# Side-chain swaps in a nanobody against a PqqD family protein

The starting design was a 126-residue nanobody modelled against the strands of a PqqD family protein from Bacillaceae. All structures and binding effects here were computed, not measured.

Target: MNIKLNKDLIVFEEDEEILLINMKENTFHSLDSISSIIWNKIEEYKQVDDVIKFISENSDGEKKIIRKDITEFIYNLEKVGVIEIDEKV

Starting nanobody: QVQLVESGGGLVQAGGSLRLSCAASGRTSRIILMGWYRQAPGKQRELVAAIIGGVITKYGDFVKGRFTISRGNAKNTVYLQMNSLSVEDTAVYYCAAARLDPNKLYNMTGEDDYYWGQGTQVTVSS

Backbone model:
């Protein structure tokens, strides 16, 4: 699944924490340290499976649980309008 | 647990200027937004200006470059420089703050669960 970032976001990073700021909708979303790491990989890979692969290879958790958690986080970002998910894959 | 104290309001002639001040005290750690909102009689409260993350500024469309929000040297102090005031700027101006709540979506136009000051009256005479 491919990920497209909202073009109208301002991404502000300070001390490993990220603010996602939507100036058109007058909203912002703050990410904790763990969510900020996941966001950085979303920006880099723009692909759901690549993000899951990275996190699985760099954590001690079970791969099935990691896949579920990352997928849920990504869909929540789509729900709030931060990203679009292309379901062609 | 956050107290906000506004000052600097008053009466001014159209075309004039005012500078509003707001200081936050109490549990001020991790304040992610400070800003100014206004409410005129019979109108809804509306965003005037906000600073998010201490750096990113957003203004209401009606501001049109006339107002400037800034941070003071003290962390948790913000100012609103208001220039070219008109009668339509007459309102109660409120300072507001939000503390960081991770993974929460915030609305810059103001939410009831923000910390709110008591407000300062700005009156612009023709």
């Amino acid at each position: 699944m491919n990920i497209k970032l909202n073009k109208d976001l301002i991404v502000f990073e300070e001390d490993e924490e990220i603010l996602l700021i939507n100036m058109k909708e007058n909203t912002f979303h703050s990410l904790d340290s763990i969510s900020s790491i996941i966001w950085n990989k979303i920006e880099e890979y723009k692909q759901v499976d690549d993000v899951i692969k990275f996190i699985s290879e760099n954590s001690d958790g079970e791969k099935k649980i990691i896949r579920k958690d990352i997928t849920e986080f990504i869909y929540n970002l789509e729900k709030v309008g931060v990203i679009e998910i292309d379901e062609k894959v | 647990q956050v107290q906000l104290v506004e000052s600097g309001g008053g009466l001014v002639q159209a075309g004039g200027s005012l500078r509003l001040s707001c200081a936050a005290s109490g549990r001020t750690s991790r304040i992610i937004l400070m800003g100014w909102y206004r409410q005129a009689p019979g109108k809804q409260r509306e965003l005037v200006a906000a600073i998010i993350g201490g750096v990113i500024t957003k203004y209401g469309d009606f501001v049109k470059g006339r107002f400037t929000i800034s941070r003071g040297n003290a962390k948790n102090t913000v100012y609103l420089q208001m220039n070219s005031l008109s009668v339509e700027d007459t309102a109660v101006y409120y300072c507001a703050a939000a503390r960081l709540d991770p993974n929460k979506l915030y609305n810059m136009t103001g939410e009831d669960d923000y910390y709110w000051g008591q407000g300062t009256q700005v009156t612009v005479s023709s």

Numbering is sequential along each chain. CDR1 and CDR2 covered a hydrophobic patch formed by target Ile10, Phe12, Leu19, Ile21 and Phe28, while CDR3 paired backbone to backbone with target Asn26, Phe28 and Ser30. Each variant was compared with the parent sequence, meaning the best design up to that point.

## 1. Position 103

In the predictions, swapping asparagine 103 to glutamine appeared to compromise binding severely. This CDR3 asparagine had hydrogen-bonded to target Asp32 and the backbone of target Ser30. The variant could not be placed reliably, perhaps because an extra methylene pushed the amide out of position.

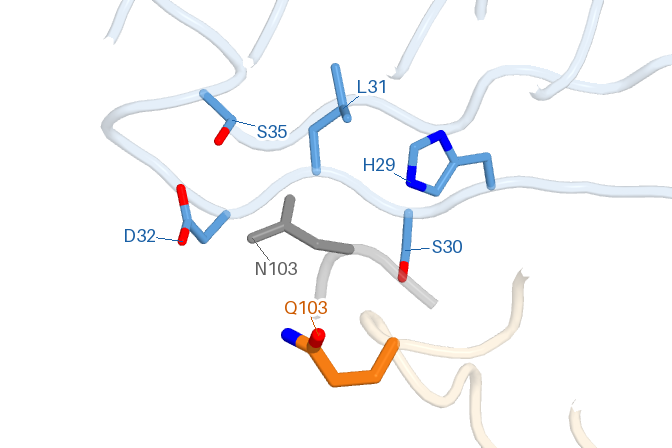
Asparagine 103 (gray) to glutamine (orange), overlaid on the parent pose, with target Ser30, Asp32 and Ser35 in blue. Each close-up shows one of several predicted models, with close polar atoms joined by dashes; only those that persist from model to model count as bonds in the text.

## 2. Position 108

As for methionine 108 to serine, the nanobody ended up with far worse predicted binding. This CDR3 methionine had rested against target Asn26, Thr27 and Phe28. No dependable complex emerged, and serine was probably too short and polar to cover that surface.

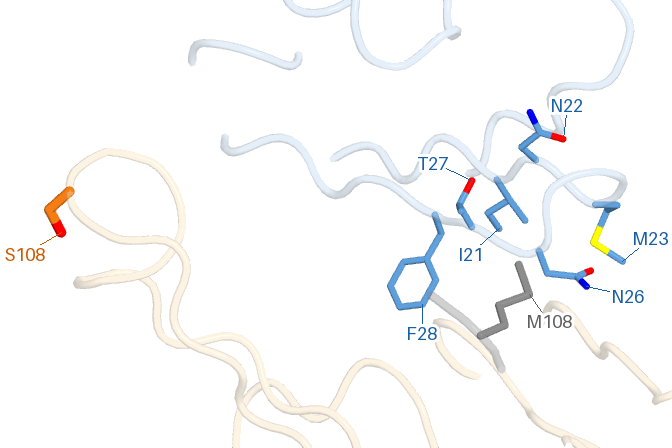
Methionine 108 to serine, overlaid on the parent pose near target Asn26, Thr27 and Phe28.

## 3. Position 53

Our calculations indicated that glycine 53 to valine strongly disfavored complex formation. The CDR2 glycine had only grazed target Phe12, Glu14 and Leu19. Valine's branching may have crowded the site or strained the loop, though there was no trustworthy structure to check.

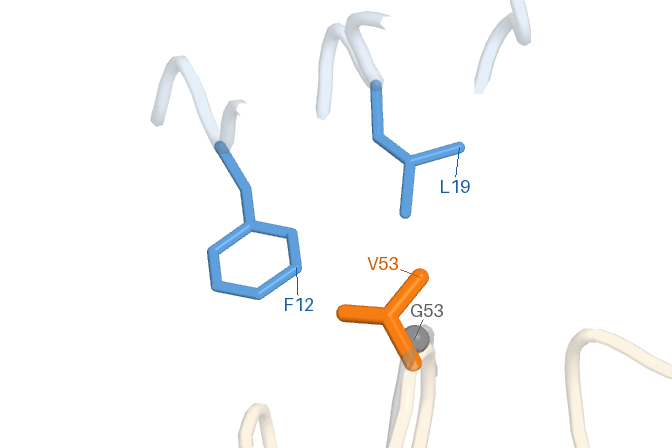
Glycine 53 to valine, overlaid on the parent pose near target Phe12 and Leu19.

## 4. Position 56

In the models, isoleucine 56 to proline appeared to weaken binding. The CDR2 isoleucine had leaned on target Ile10 and Ile21, and the variant's placement was uncertain. Proline restricts the backbone and lacks an amide hydrogen, so it may have distorted this segment.

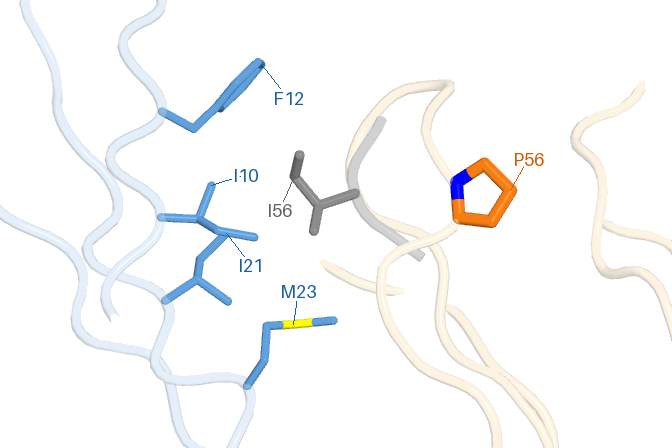
Isoleucine 56 to proline, overlaid on the parent pose near target Ile10 and Ile21.

## 5. Positions 53, 56 and 101

With glycine 53 to alanine, isoleucine 56 to valine and aspartate 101 to glutamine, predicted binding ended up far better, and this became the parent sequence. In CDR2, Ala53 settled against target Phe12, while Val56 kept target Ile10 and Ile21 and added Met23.

In CDR3, Gln101 hydrogen-bonded through its backbone to target Ser30, which the aspartate had scarcely reached. Binder Asn103 gained hydrogen bonds to target Ser30 and Asp32, and took over from binder Pro102 in lying against the latter. A well-fitted methyl or less negative charge near target Asp32 could have helped, but no swap could be credited alone.

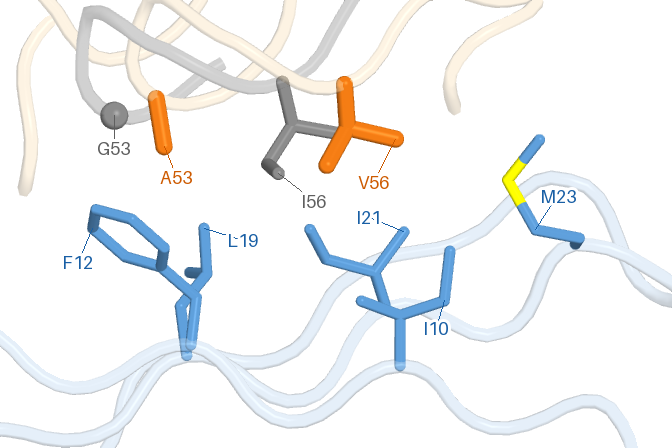
Isoleucine 56 to valine and glycine 53 to alanine, with target Ile10, Phe12, Ile21 and Met23.

## 6. Positions 32, 33 and 106

Our calculations indicated that isoleucine 32 to tyrosine, leucine 33 to valine and tyrosine 106 to leucine together heavily disfavored the complex. The original CDR1 and CDR3 residues had all touched target Phe28, with binder Ile32 also reaching target Leu19. No convincing arrangement emerged, plausibly because the fit around that ring was spoiled.

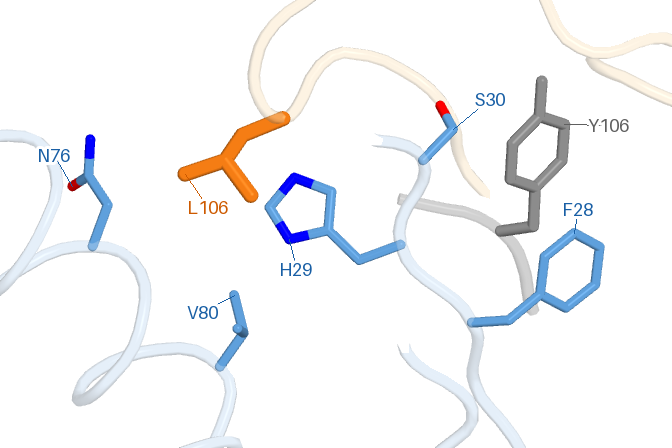
Tyrosine 106 to leucine, overlaid on the parent pose near target Phe28.

## 7. Positions 30, 33 and 58

As modelled, arginine 30 to histidine, leucine 33 to glutamine and lysine 58 to serine appeared to compromise binding badly. Their predecessors had supplied, respectively, a salt bridge to target Glu17, nonpolar contact with target Phe28, and hydrogen bonds to target Met23 and Asn26. Without a reliable structure, the blame could not be divided.

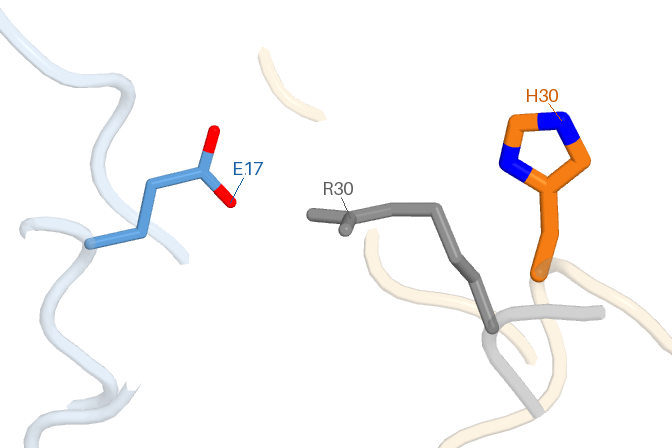
Arginine 30 to histidine, overlaid on the parent pose near target Glu17.

## 8. Positions 32, 33 and 58

As for isoleucine 32 to glutamate, leucine 33 to serine and lysine 58 to valine, computed binding ended up much worse. The binding mode was unresolved. Polar CDR1 residues probably suited target Leu19 and Phe28 poorly, and valine's side chain could not replace lysine's hydrogen bonds.

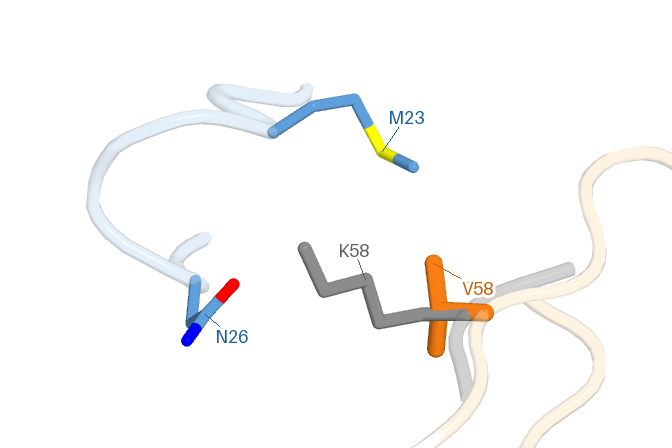
Lysine 58 to valine, overlaid on the parent pose near target Met23 and Asn26.

## 9. Position 56

Our calculations indicated that returning valine 56 to isoleucine was roughly neutral toward complex formation, so valine stayed. Isoleucine kept target Ile21 and Met23 but lost Ile10. This suggested that variant 5 owed its gain mainly to binder position 53, 101 or both.

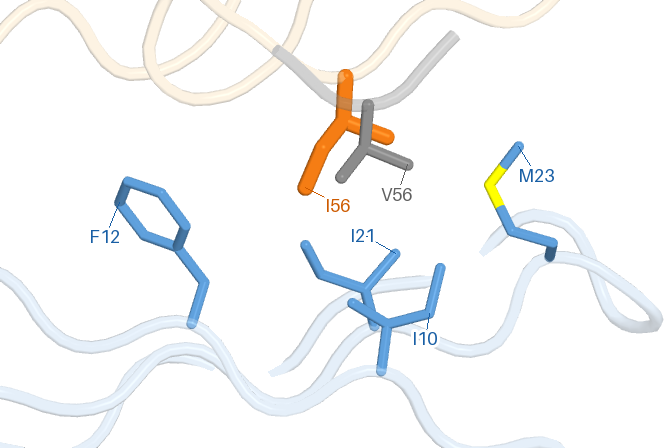
Valine 56 to isoleucine, with target Ile10, Ile21 and Met23.

## 10. Positions 53, 56 and 106

In the predictions, alanine 53 to leucine, valine 56 to tyrosine and tyrosine 106 to methionine appeared to impair binding greatly. Binder Leu53 added target Leu19 and Ile21, and binder Met106 retained target Phe28, but binder Tyr56 kept only target Ile10.

Despite gains elsewhere, including a salt bridge to target Asp15, binder Ile52, Val55 and Met108 lost target Phe28, Phe12 and Thr27, respectively. Extra bulk in CDR2 may have displaced well-seated neighbors.

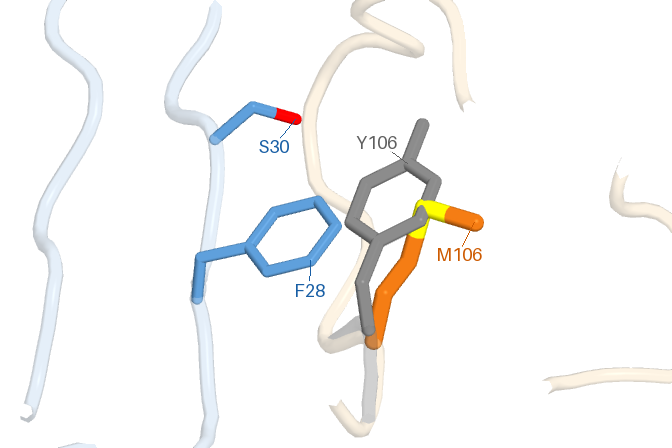
Tyrosine 106 to methionine, with target Phe28 and Ser30.

## 11. Position 58

With lysine 58 to serine alone, the nanobody ended up binding worse in the calculations. This CDR2 serine still hydrogen-bonded to target Asn26, but neither lay against target Met23 nor bonded to its backbone. Lysine's reach seemed to matter.

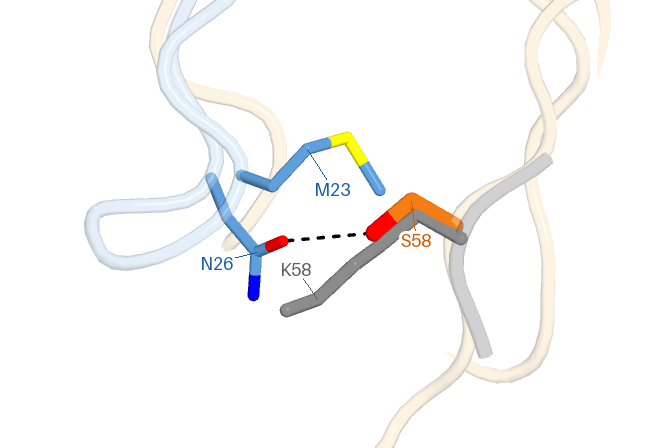
Lysine 58 to serine, with target Met23 and Asn26.

## 12. Positions 33, 107 and 109

Our calculations indicated that leucine 33 to isoleucine, asparagine 107 to arginine and threonine 109 to valine sharply disfavored association. Binder Leu33 had touched target Phe28, whereas the CDR3 pair had only skimmed the surface around target Asn26. The variant lacked a credible placement, leaving the cause unclear.

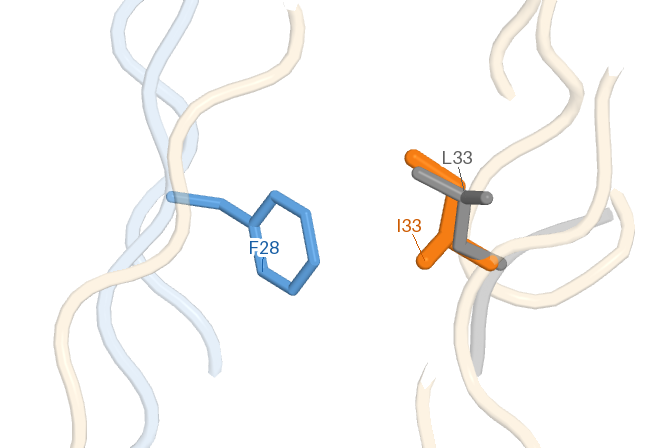
Leucine 33 to isoleucine, with target Phe28.

## 13. Position 100

In the models, leucine 100 to phenylalanine appeared to boost binding, and the swap joined the parent sequence. The CDR3 leucine had merely brushed target Glu17 and Ser30. Phenylalanine pressed against both and against target Leu19, suggesting that its broad ring filled unused space beside the hydrophobic patch.

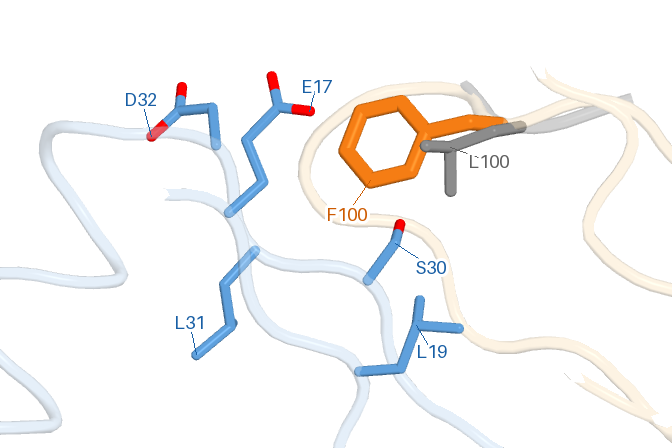
Leucine 100 to phenylalanine, with target Glu17, Leu19 and Ser30.

## 14. Position 30

As for arginine 30 to phenylalanine, predicted binding ended up worse. CDR1 lost its salt bridge to target Glu17, and the uncharged ring found no lasting partner, which likely explained the drop.

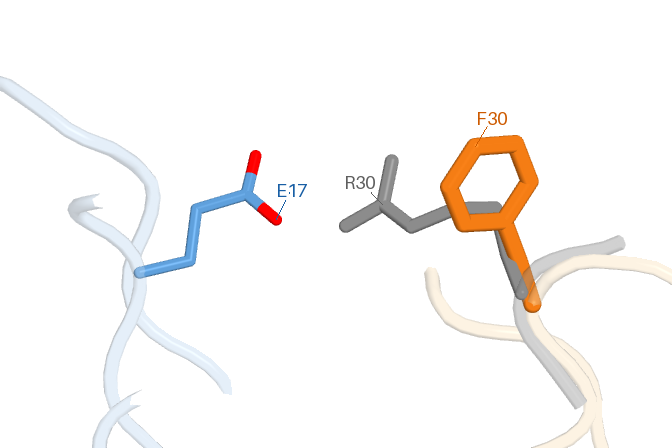
Arginine 30 to phenylalanine, with target Glu17.

## 15. Position 114

Our calculations indicated that tyrosine 114 to tryptophan strongly disfavored complex formation. The CDR3 tyrosine had made only glancing contact with target Phe28, and the variant had no well-defined binding mode. The contacts did not explain so large an effect.

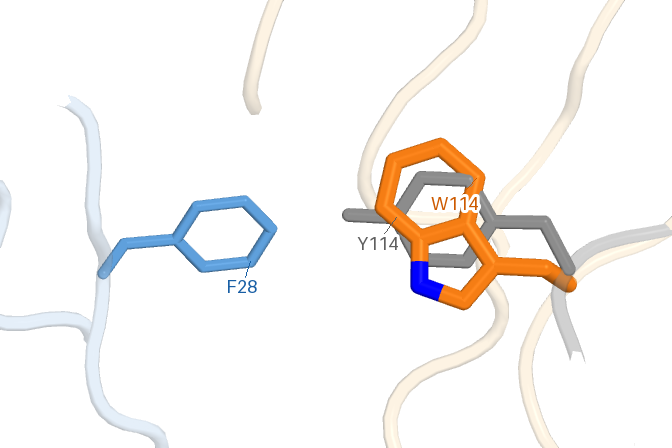
Tyrosine 114 to tryptophan, overlaid on the parent pose near target Phe28.

## 16. Position 105

As modelled, leucine 105 to isoleucine appeared to be about neutral, so leucine remained. This CDR3 residue kept target Val80 and added target Thr27 and His29, but the broader contact brought no clear predicted benefit.

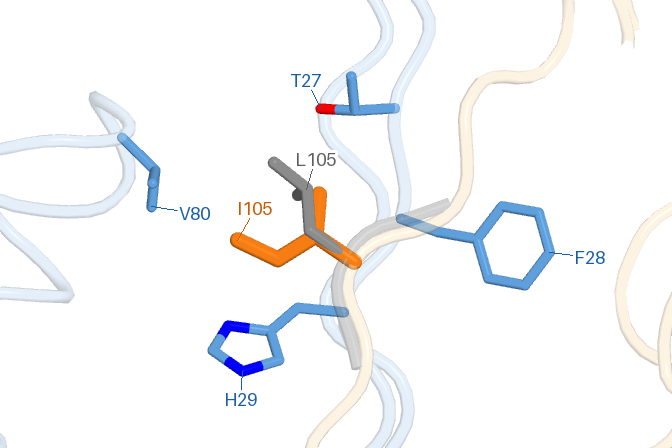
Leucine 105 to isoleucine, with target Thr27, His29 and Val80.

## 17. Position 56

As for valine 56 to isoleucine, now alongside binder Phe100, predicted binding ended up about the same, and valine was retained. Both side chains touched target Ile10, Ile21 and Met23, so the extra carbon apparently added little.

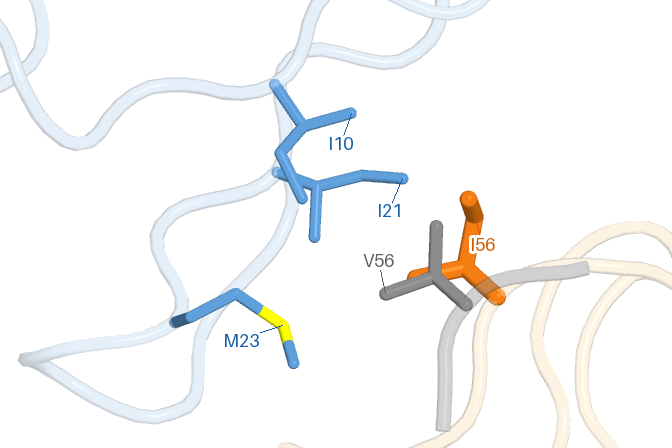
Valine 56 to isoleucine, beside target Ile10, Ile21 and Met23.

## What this target wants from a binder

The best design was variant 13, predicted to bind far better than the start. It carried glycine 53 to alanine, isoleucine 56 to valine, leucine 100 to phenylalanine and aspartate 101 to glutamine.

Final nanobody: QVQLVESGGGLVQAGGSLRLSCAASGRTSRIILMGWYRQAPGKQRELVAAIIAGVVTKYGDFVKGRFTISRGNAKNTVYLQMNSLSVEDTAVYYCAAARFQPNKLYNMTGEDDYYWGQGTQVTVSS

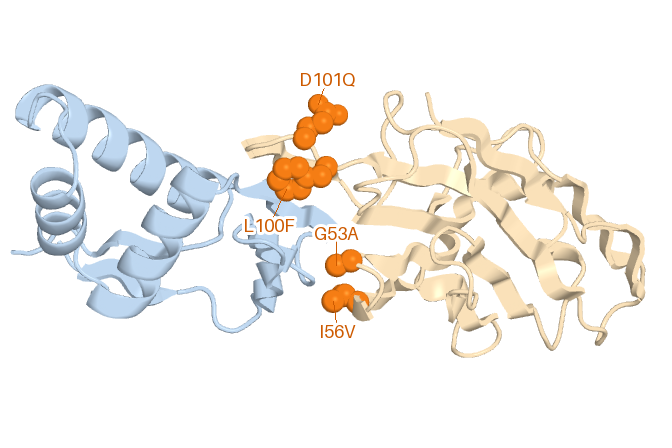
The final complex, with the target pale blue, the nanobody pale orange and side chains changed from the start as orange spheres.

The predictions favored close-fitting nonpolar cover for the target's strands. Binder Ile32, Leu33, Ile52, Tyr106 and the long Met108 surrounded target Phe28, while binder Ala53 and Val55 met target Phe12. Valine or isoleucine served at binder position 56, and an aromatic ring outperformed leucine at 100.

They also favored polar groups with suitable reach: binder Arg30 for target Glu17, binder Lys58 for target Met23 and Asn26, and binder Asn103 for target Asp32 and Ser35. The backbone of binder residues 101, 103, 104, 106 and 108 held CDR3 along target Asn26, Phe28 and Ser30.

On the binder, the predictions argued against valine at 53, proline at 56, serine at 58 or 108, phenylalanine at 30, glutamine at 103 and tryptophan at 114. Polar residues facing target Phe28 and bulky ones at binder positions 53 and 56 also looked best avoided, although that evidence came from combined swaps.